# What does this helical, acidic face want from a nanobody?

A tryptophan on a helix is the landmark here, with small and oily residues beside it and several glutamates around it. The target is a Lin1244/Lin1753 domain-containing protein from Atopobiaceae, and the sequence may be just one domain of it. The binder is a nanobody.

Target: MGDVEELARGPLMWFPHDADAASDPKCRRLIRSMGAAGYGRFWLLCEALASEVGHALPALTANDWENLAVTLDMEDGEEASEFVAELCAIGLVDVLDGAISSARMNGNAVRVGRKRAAGRKGGKAKADNASSTAKALP

Starting binder: EVQLVESGGGLVQAGGSLGLSCSASGLVIGFFPIGWYRQAPGKQREFVARISFRGSTDYADTVKGRFTISRDNAKNTVYLQMNSLKPEDTAVYYCSSDFGNKPDYWGQGTLVTVSS

A model of the two together, with the target as the first chain:
């Protein structure tokens, strides 16, 4: 596993939410289909994906779906699986090998992994030259 | 381990009927859309039919009105009833788990041959 790839697996402390996300055609389809509540649950799912190591959630067993229902504030696992199937049909998430993932979230994770790798290299280079910057710091 | 096992394939004359079954284990069909796909020799695999959790069905235009997909959650089994069969329906038929037209788990397939 490469350095960027390894660092990309770690939890994301934040991810971008475009100011015009609700105008995106996929998000408009979601809002039309499931209202503001469905849109809110999509962002709850994104938060869960972002915070999960590997950025994928299990979606195979009845327990997997019931746990997801709790995360999404839904009544039961059957409701959660129907919701995820709609997100898949819209193209907002994927279910593969019994796991939910998001291409956009995985892209965010790789970008953050690159920053973490570059920050580690930049931090080393900055520490090597820290005398000029350190005069402003303790 | 997830397994999908198709059965019911065979040789049938044009105009005849045949029923296929897809038995699932390691996966509960009530939580997955289940689809049927088929592949004729030398052709790409193509969508045939899908049934959702709520029983909503979707069919390829080439089979509408002739094929019916159904399920029995108690038996963890999905069925494909094929009527008015044509030689063009000759193919290996596969069932799959299917989220948003992205099949994931596949059966080994069952051969259907429709003779003129």
């Amino acid at each position: 596993m490469g350095d960027v790839e390894e660092l990309a697996r770690g939890p994301l402390m934040w991810f971008p939410h475009d100011a015009d996300a609700a105008s995106d055609p996929k998000c408009r389809r979601l809002i039309r289909s499931m209202g503001a509540a469905g849109y809110g649950r999509f962002w709850l799912l994104c938060e869960a994906l972002a915070s999960e190591v590997g950025h994928a959630l299990p979606a195979l067993t009845a327990n997997d779906w019931e746990n997801l229902a709790v995360t999404l504030d839904m009544e039961d696992g059957e409701e959660a699986s129907e919701f995820v199937a709609e997100l898949c049909a819209i193209g907002l998430v994927d279910v593969l090998d019994g796991a939910i993932s998001s291409a956009r979230m995985n892209g965010n994770a790789v970008r953050v992994g690159r920053k973490r790798a570059a920050g580690r290299k930049g931090g080393k280079a900055k520490a090597d030259n820290a005398s000029s910057t350190a005069k402003a710091l303790p | 381990e997830v397994q999908l096992v198709e059965s019911g394939g065979g040789l049938v004359q044009a105009g005849g009927s045949l029923g296929l079954s897809c038995s699932a284990s390691g996966l509960v069909i009530g939580f997955f859309p289940i689809g049927w796909y088929r592949q004729a020799p030398g052709k790409q695999r193509e969508f045939v039919a899908r049934i959702s959790f709520r029983g909503s069905t979707d069919y390829a235009d080439t089979v509408k009105g002739r094929f019916t997909i159904s399920r029995d959650n108690a038996k963890n089994t999905v069925y494909l009833q094929m009527n008015s069969l044509k030689p063009e329906d000759t193919a290996v038929y596969y069932c799959s788990s299917d989220f948003g037209n992205k099949p994931d788990y596949w059966g080994q397939g069952t051969l259907v041959t429709v003779s003129s």

Numbering runs sequentially along each chain, so it won't match the usual antibody schemes. The tryptophan is Trp65, and the glutamates include Glu66, Glu78, Glu79 and Glu82. Structures and binding outcomes alike come from a prediction model; they are plausible guesses, and nothing here has been measured.

Each trial changes the current lead, which is replaced only when a variant is predicted to bind better. The starting binder has no reliable predicted placement, so its own contacts can't be described.

## 1. F31Y

Under F31Y, the interface with the target is predicted to become stronger. The mutation is in CDR1. Phe31 has no dependable contacts to compare, but Tyr31 sits against the target's Ala62, Trp65, Gly77, Glu78 and Ser81, and hydrogen-bonds to Glu66. A likely reason is that tyrosine keeps the aromatic ring and adds a hydroxyl, which suits a site that is part oily, part acidic. F31Y becomes the current lead.

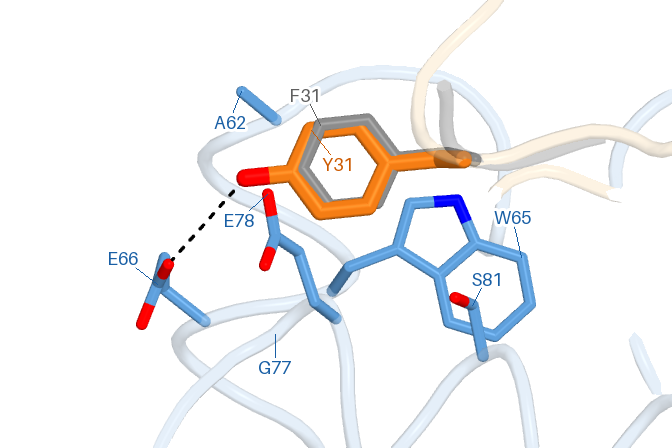
Close-up of F31Y, with the old side chain in gray, the new one in orange and target residues Ala62, Trp65, Glu66, Gly77, Glu78 and Ser81 in blue. The close-ups each come from a single predicted structure, whose polar contacts are dashed; the text goes by what most predictions agree on, which may be fewer bonds.

## 2. D104L

Applied to this binder, D104L is predicted to be strongly detrimental to binding the target. In the lead, Asp104 in CDR3 lies against the target's Leu96 and its side chain hydrogen-bonds to the backbone of Asp97, despite the like charge of Asp97 nearby. With Leu104 the model finds no reliable placement. Leucine's side chain can't hydrogen-bond, which probably matters more than relief from the neighboring negative charge. The lead stays F31Y.

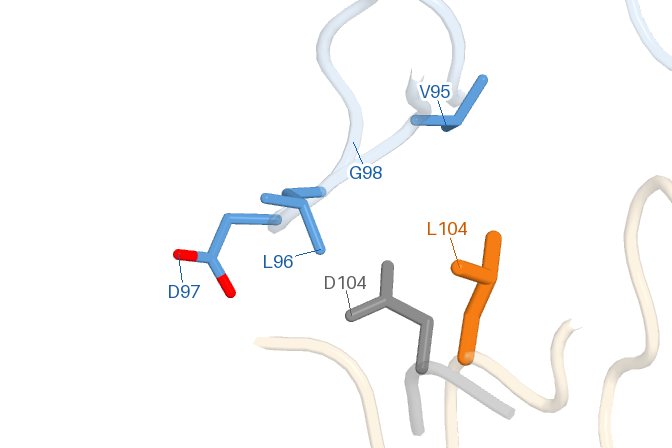
Close-up of D104L with target residues Val95, Leu96, Asp97 and Gly98.

## 3. F99G

Following F99G, the binder–target complex shows badly impaired binding, by prediction. Phe99, in CDR3, is buried against the target's Trp65, Val84, Ala85, Cys88 and Val95. Gly99 has no side chain to offer them, and the predicted complex loses its definition. The inference is simple: this oily patch needs something large and nonpolar to cover it. The lead is unchanged.

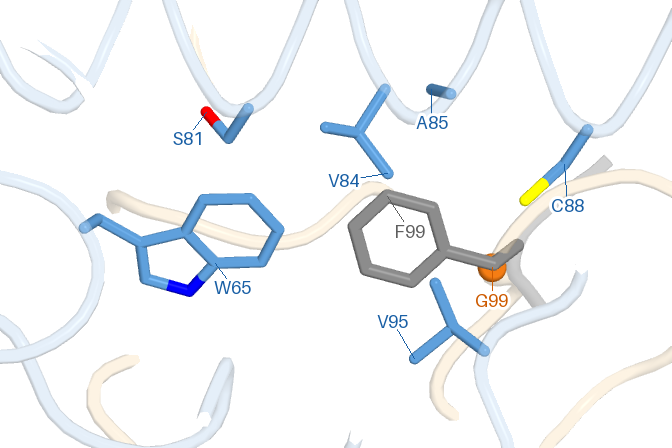
Close-up of F99G with target residues Trp65, Ser81, Val84, Ala85, Cys88 and Val95.

## 4. R54K

The R54K variant binds the target about equally, probably. Arg54 in CDR2 lies along the target's Glu82 and forms a salt bridge with it, and Lys54 does both as well. Both side chains are long and positively charged, which likely explains why the swap makes so little difference. With no predicted gain, the lead keeps Arg54.

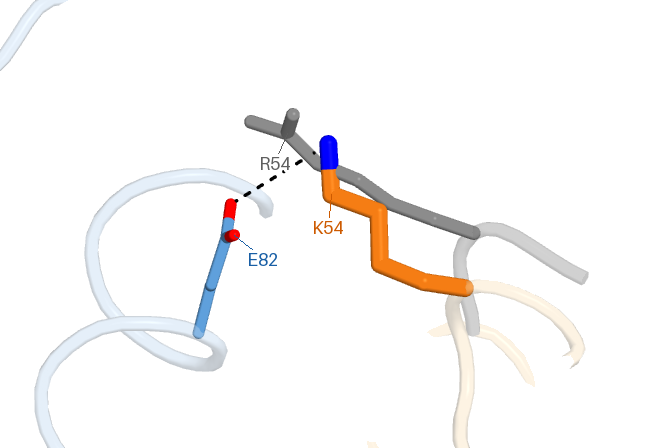
Close-up of R54K with target residue Glu82.

## 5. R54K + D104L

The binder with R54K + D104L should bind the target far less avidly than the current lead. Arg54 starts with its salt bridge to the target's Glu82, and Asp104 with its hydrogen bond to the backbone of Asp97. Neither new residue has a trustworthy set of contacts. Since R54K alone is predicted to be neutral and D104L alone strongly harmful, the loss most likely follows Leu104. The lead stays put.

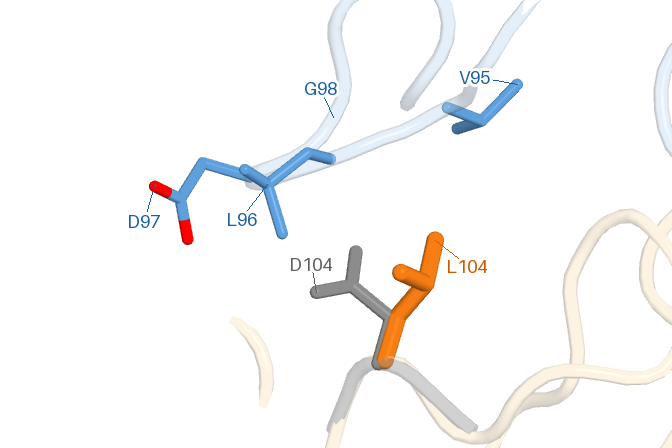
Close-up of D104L, laid onto the earlier design's pose, with target residues Val95, Leu96, Asp97 and Gly98.

## 6. R54I + G100R

Under R54I + G100R, the interface with the target is predicted to become much weaker. Ile54 can't replace the salt bridge between Arg54 and the target's Glu82. Gly100, in CDR3, only grazes the target's Ala85, Cys88 and Ala89, and a bulky, charged arginine may fit poorly beside such small residues. The variant gets no dependable placement, and the two mutations aren't tested apart, so the blame can't be divided. Neither is kept.

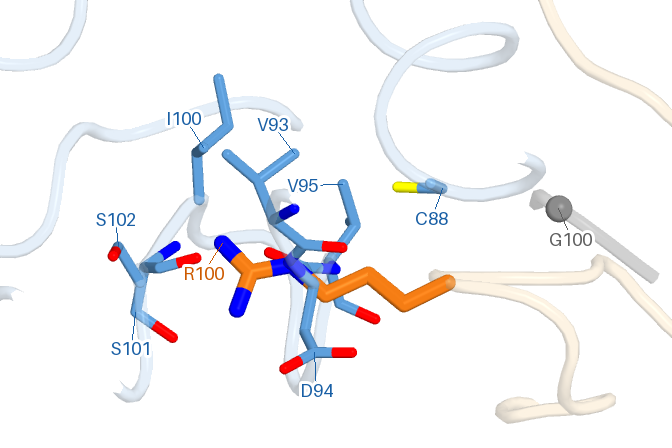
Close-up of G100R, laid onto the earlier design's pose, with target residues Cys88, Val93, Asp94, Val95, Ile100, Ser101 and Ser102.

## 7. R54M + F99I

Applied to this binder, R54M + F99I is predicted to be strongly detrimental to binding the target. Met54 has length but no charge for the target's Glu82. Ile99 is still oily, but it is smaller than Phe99 and has no aromatic ring to set against Trp65 and its neighbors. Either change could contribute; the pair doesn't say which dominates, and the model gives no firm contacts for the variant. The lead remains F31Y.

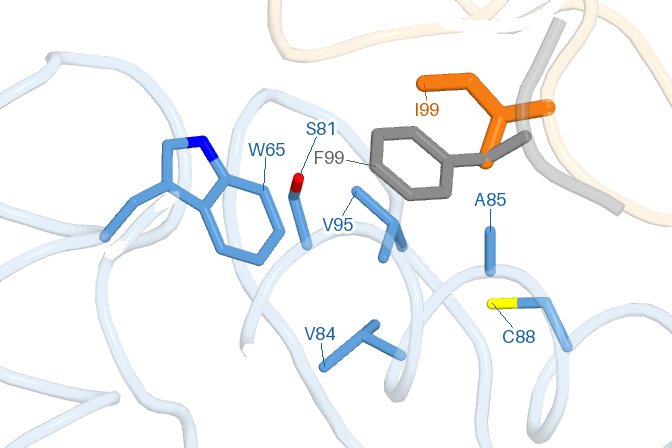
Close-up of F99I, laid onto the earlier design's pose, with target residues Trp65, Ser81, Val84, Ala85, Cys88 and Val95.

## 8. F53I + R54Q

Following F53I + R54Q, the binder–target complex shows greatly improved binding, by prediction. Both positions are in CDR2. Ile53 touches the same target residues as Phe53 did, Ser81 and Glu82. Gln54 still lies against Glu82 but gives up the salt bridge. On paper that is a net loss, so the contacts don't explain the result, and the two mutations can't be credited separately. Both are carried forward: the current lead now has Tyr31, Ile53 and Gln54.

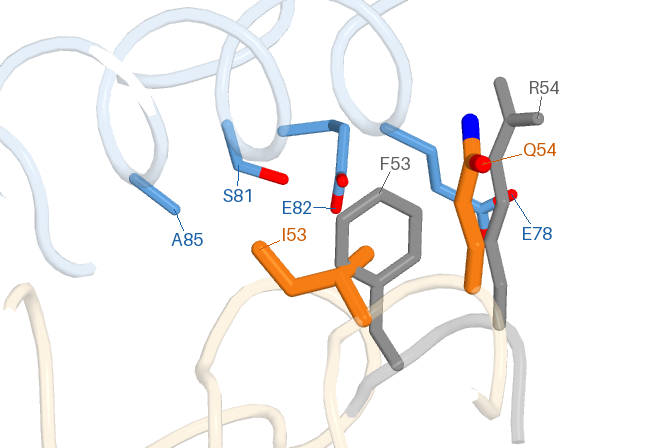
Close-up of F53I + R54Q with target residues Glu78, Ser81, Glu82 and Ala85.

## 9. G26N + Y105S

The G26N + Y105S variant binds the target much worse, probably. Gly26 in CDR1 makes only slight contact with the target's Leu60. Tyr105 in CDR3 does more, resting against Asp97 while its side chain hydrogen-bonds to the backbone of Gly98. Serine is much smaller and may not reach as far, but G26N changes at the same time and the variant has no reliable placement. The lead is unchanged.

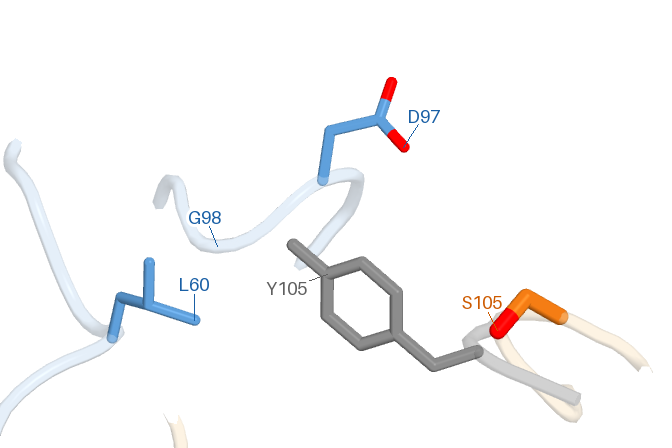
Close-up of Y105S with target residues Leu60, Asp97 and Gly98.

## 10. P33Y + Q54G

The binder with P33Y + Q54G should bind the target far less avidly than the current lead. Pro33, in CDR1, just brushes the target's Ala85, and Tyr33 is a much bulkier residue to fit there. Gln54 lies against Glu82, where Gly54 has no side chain to do the same. Both are plausible problems, but no confident contacts are predicted and nothing separates the two. The lead keeps Pro33 and Gln54.

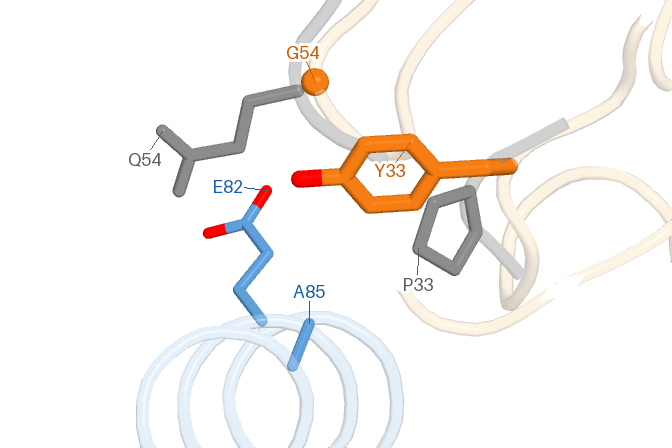
Close-up of P33Y + Q54G with target residues Glu82 and Ala85.

## 11. D104L

Under D104L, now tried on the newer lead, the interface with the target is predicted to become much weaker. Asp104 again lies against the target's Leu96 and hydrogen-bonds to the backbone of Asp97. Leu104 again leaves the complex without a dependable placement. The same inference holds: an oily side chain can't supply that polar contact. Asp104 stays.

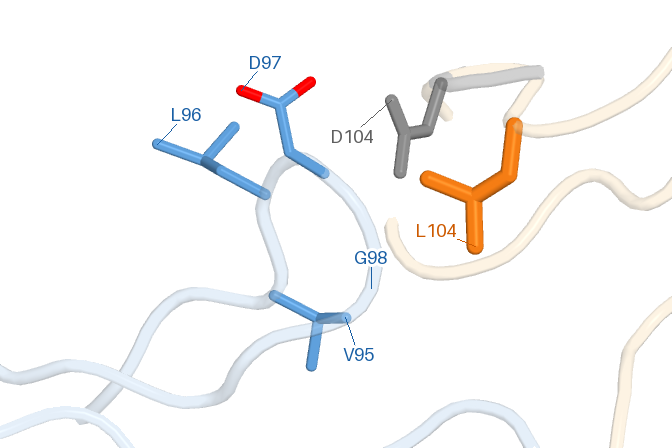
Close-up of D104L on the newer lead, with target residues Val95, Leu96, Asp97 and Gly98.

## 12. V28T

Applied to this binder, V28T is predicted to be detrimental to binding the target. Val28, in CDR1, has no steady contact with the target. Thr28 seems to gain plenty: a backbone-to-backbone hydrogen bond with Leu60, contact with Thr61 and Ala62, and a side-chain hydrogen bond to the backbone of Ala62. The binder's Leu27 and Tyr105 pick up contacts too. Nothing in this list accounts for the loss; extra contacts don't guarantee better predicted binding. Val28 stays.

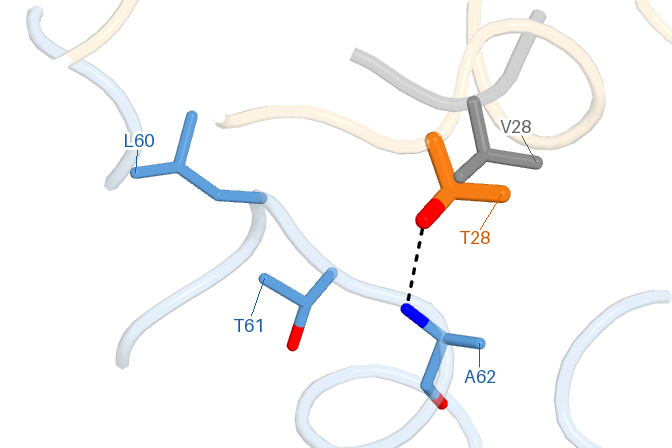
Close-up of V28T with target residues Leu60, Thr61 and Ala62.

## 13. L27R + Q54E

Following L27R + Q54E, the binder–target complex shows severely impaired binding, by prediction. Arg27 loses the light touch that Leu27 has on the target's Leu60. Glu54 still lies against Glu82, but now two negative charges sit close together. That repulsion is a reasonable suspect, though L27R may share the blame. Small gains by the binder's Asp104 and Tyr105 at the target's Gly98 don't offset it. The lead is unchanged.

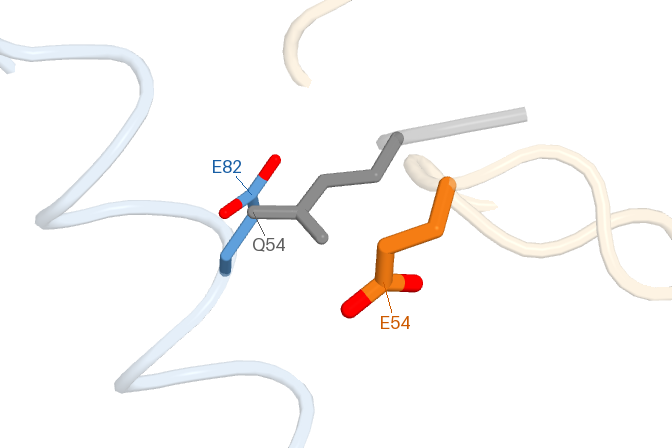
Close-up of Q54E with target residue Glu82.

## 14. G30R + F99I

The G30R + F99I variant binds the target much worse, probably. In CDR1, Gly30 barely meets the target's Glu78 and Ser81, while Arg30 forms a salt bridge with Glu78. In CDR3, Ile99 keeps Trp65, Ala85 and Val95 but loses Val84 and Cys88, and Tyr31 loses its hydrogen bond to Glu66. The smaller side chain at 99 may leave the oily patch less well covered, but the pair is never split. The lead keeps Gly30 and Phe99.

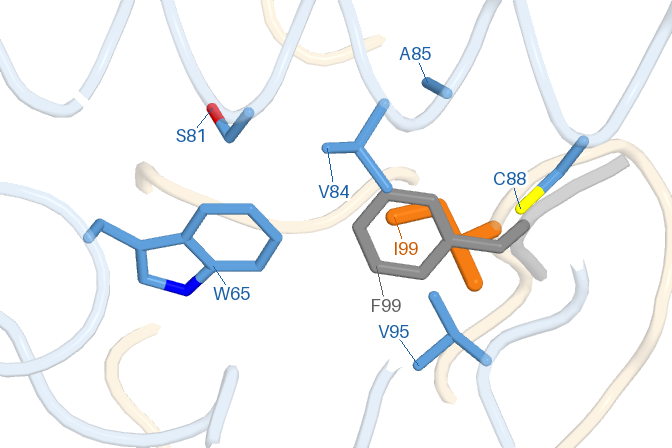
Close-up of F99I with target residues Trp65, Ser81, Val84, Ala85, Cys88 and Val95.

## 15. Y31F

The binder with Y31F should bind the target far less avidly than the current lead. This reverses the mutation from trial 1. Tyr31 touches the target's Ala62, Trp65, Gly77, Glu78 and Ser81 and hydrogen-bonds to Glu66; with Phe31, the complex has no reliable placement. Only the hydroxyl differs, so the lost hydrogen bond is the likely reason. Tyr31 stays.

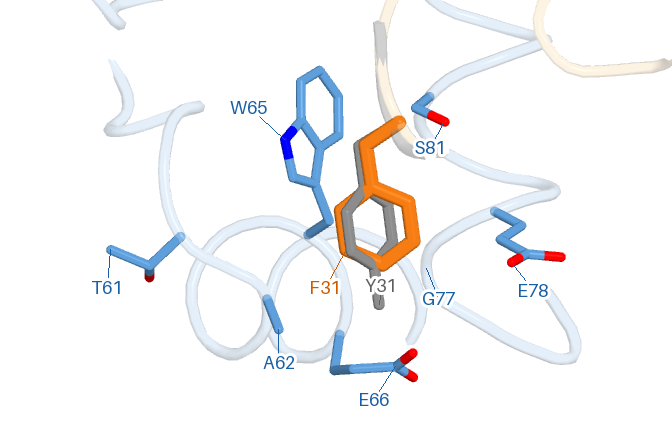
Close-up of Y31F, laid onto the earlier design's pose, with target residues Thr61, Ala62, Trp65, Glu66, Gly77, Glu78 and Ser81.

## 16. G30K + Q54K

Under G30K + Q54K, the interface with the target is predicted to become stronger. Lys30 forms a salt bridge with the target's Glu78, where Gly30 had little contact. Lys54 still lies against Glu82, as Gln54 did, and adds a salt bridge with Glu79. Two positive charges facing a cluster of glutamates is a sensible explanation, although the pair isn't split. Both mutations join the current lead.

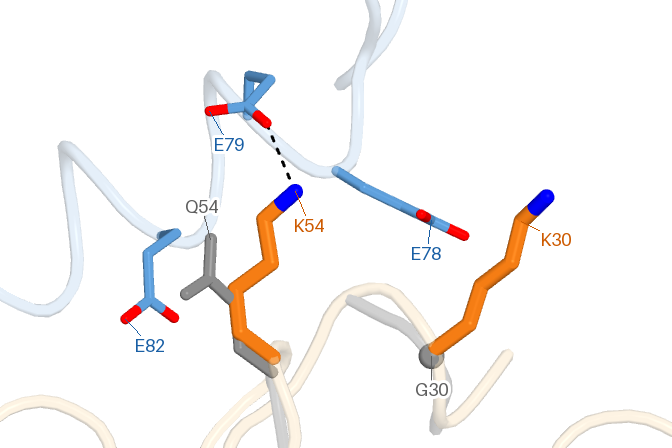
Close-up of G30K + Q54K with target residues Glu78, Glu79 and Glu82.

## 17. D104L

Applied to this binder, with its two new lysines, D104L is predicted to be detrimental to binding the target. This time the contacts are visible. Leu104 rests on the target's Val95, but the contact with Leu96 and the hydrogen bond to the backbone of Asp97 are gone, and Tyr105 no longer touches Asp97. New contacts from the binder's Phe32 to Trp65 and Ile53 to Glu82 don't appear to compensate. The lost polar contact remains the likeliest reason. Asp104 stays.

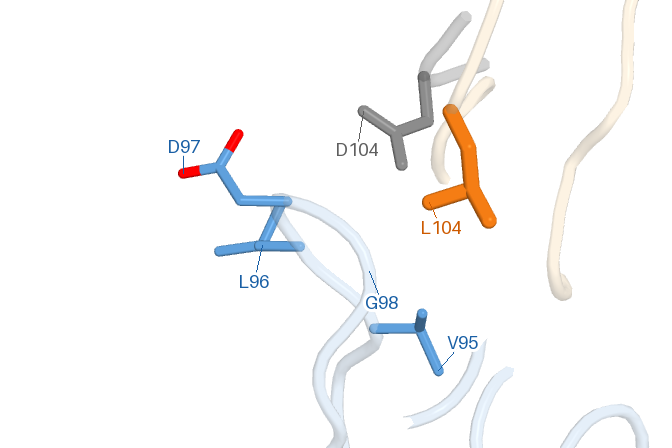
Close-up of D104L on the lead with Lys30 and Lys54, with target residues Val95, Leu96, Asp97 and Gly98.

## The final design

The best design is the lead from trial 16. It differs from the start by G30K, F31Y, F53I and R54K, and is predicted to bind far better.

Final binder: EVQLVESGGGLVQAGGSLGLSCSASGLVIKYFPIGWYRQAPGKQREFVARISIKGSTDYADTVKGRFTISRDNAKNTVYLQMNSLKPEDTAVYYCSSDFGNKPDYWGQGTLVTVSS

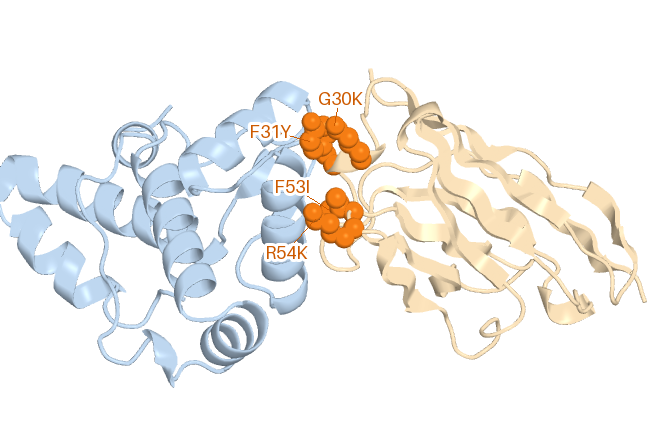
The whole final complex, with the target in pale blue, the binder in pale orange and the side chains that differ from the start as orange spheres.

## What this target wants from a binder

The predictions favor a large aromatic at 99 to cover Trp65, Val84, Ala85, Cys88 and Val95. Glycine there is predicted to be far worse, and isoleucine appears only in pairs that lose. At 31 they favor tyrosine, which combines a ring with a hydrogen bond to Glu66; phenylalanine does worse in both comparisons.

At 104, keep aspartate for its hydrogen bond to the backbone of Asp97. Leucine is predicted to hurt in every background tried. Tyr105 looks useful beside it, but its only test came with a second mutation.

Facing the glutamates, lysine at 30 and 54 is favored as a pair. Position 54 is tolerant in part: arginine and lysine come out equal in the early lead, and glutamine is part of a winning pair. Glycine, isoleucine, methionine and glutamate all appear in losing pairs, and glutamate also brings a like charge toward Glu82. Isoleucine at 53 is supported only together with a change at 54.

Finally, avoid judging a mutation by its number of new contacts. V28T gains several and is still predicted to bind worse.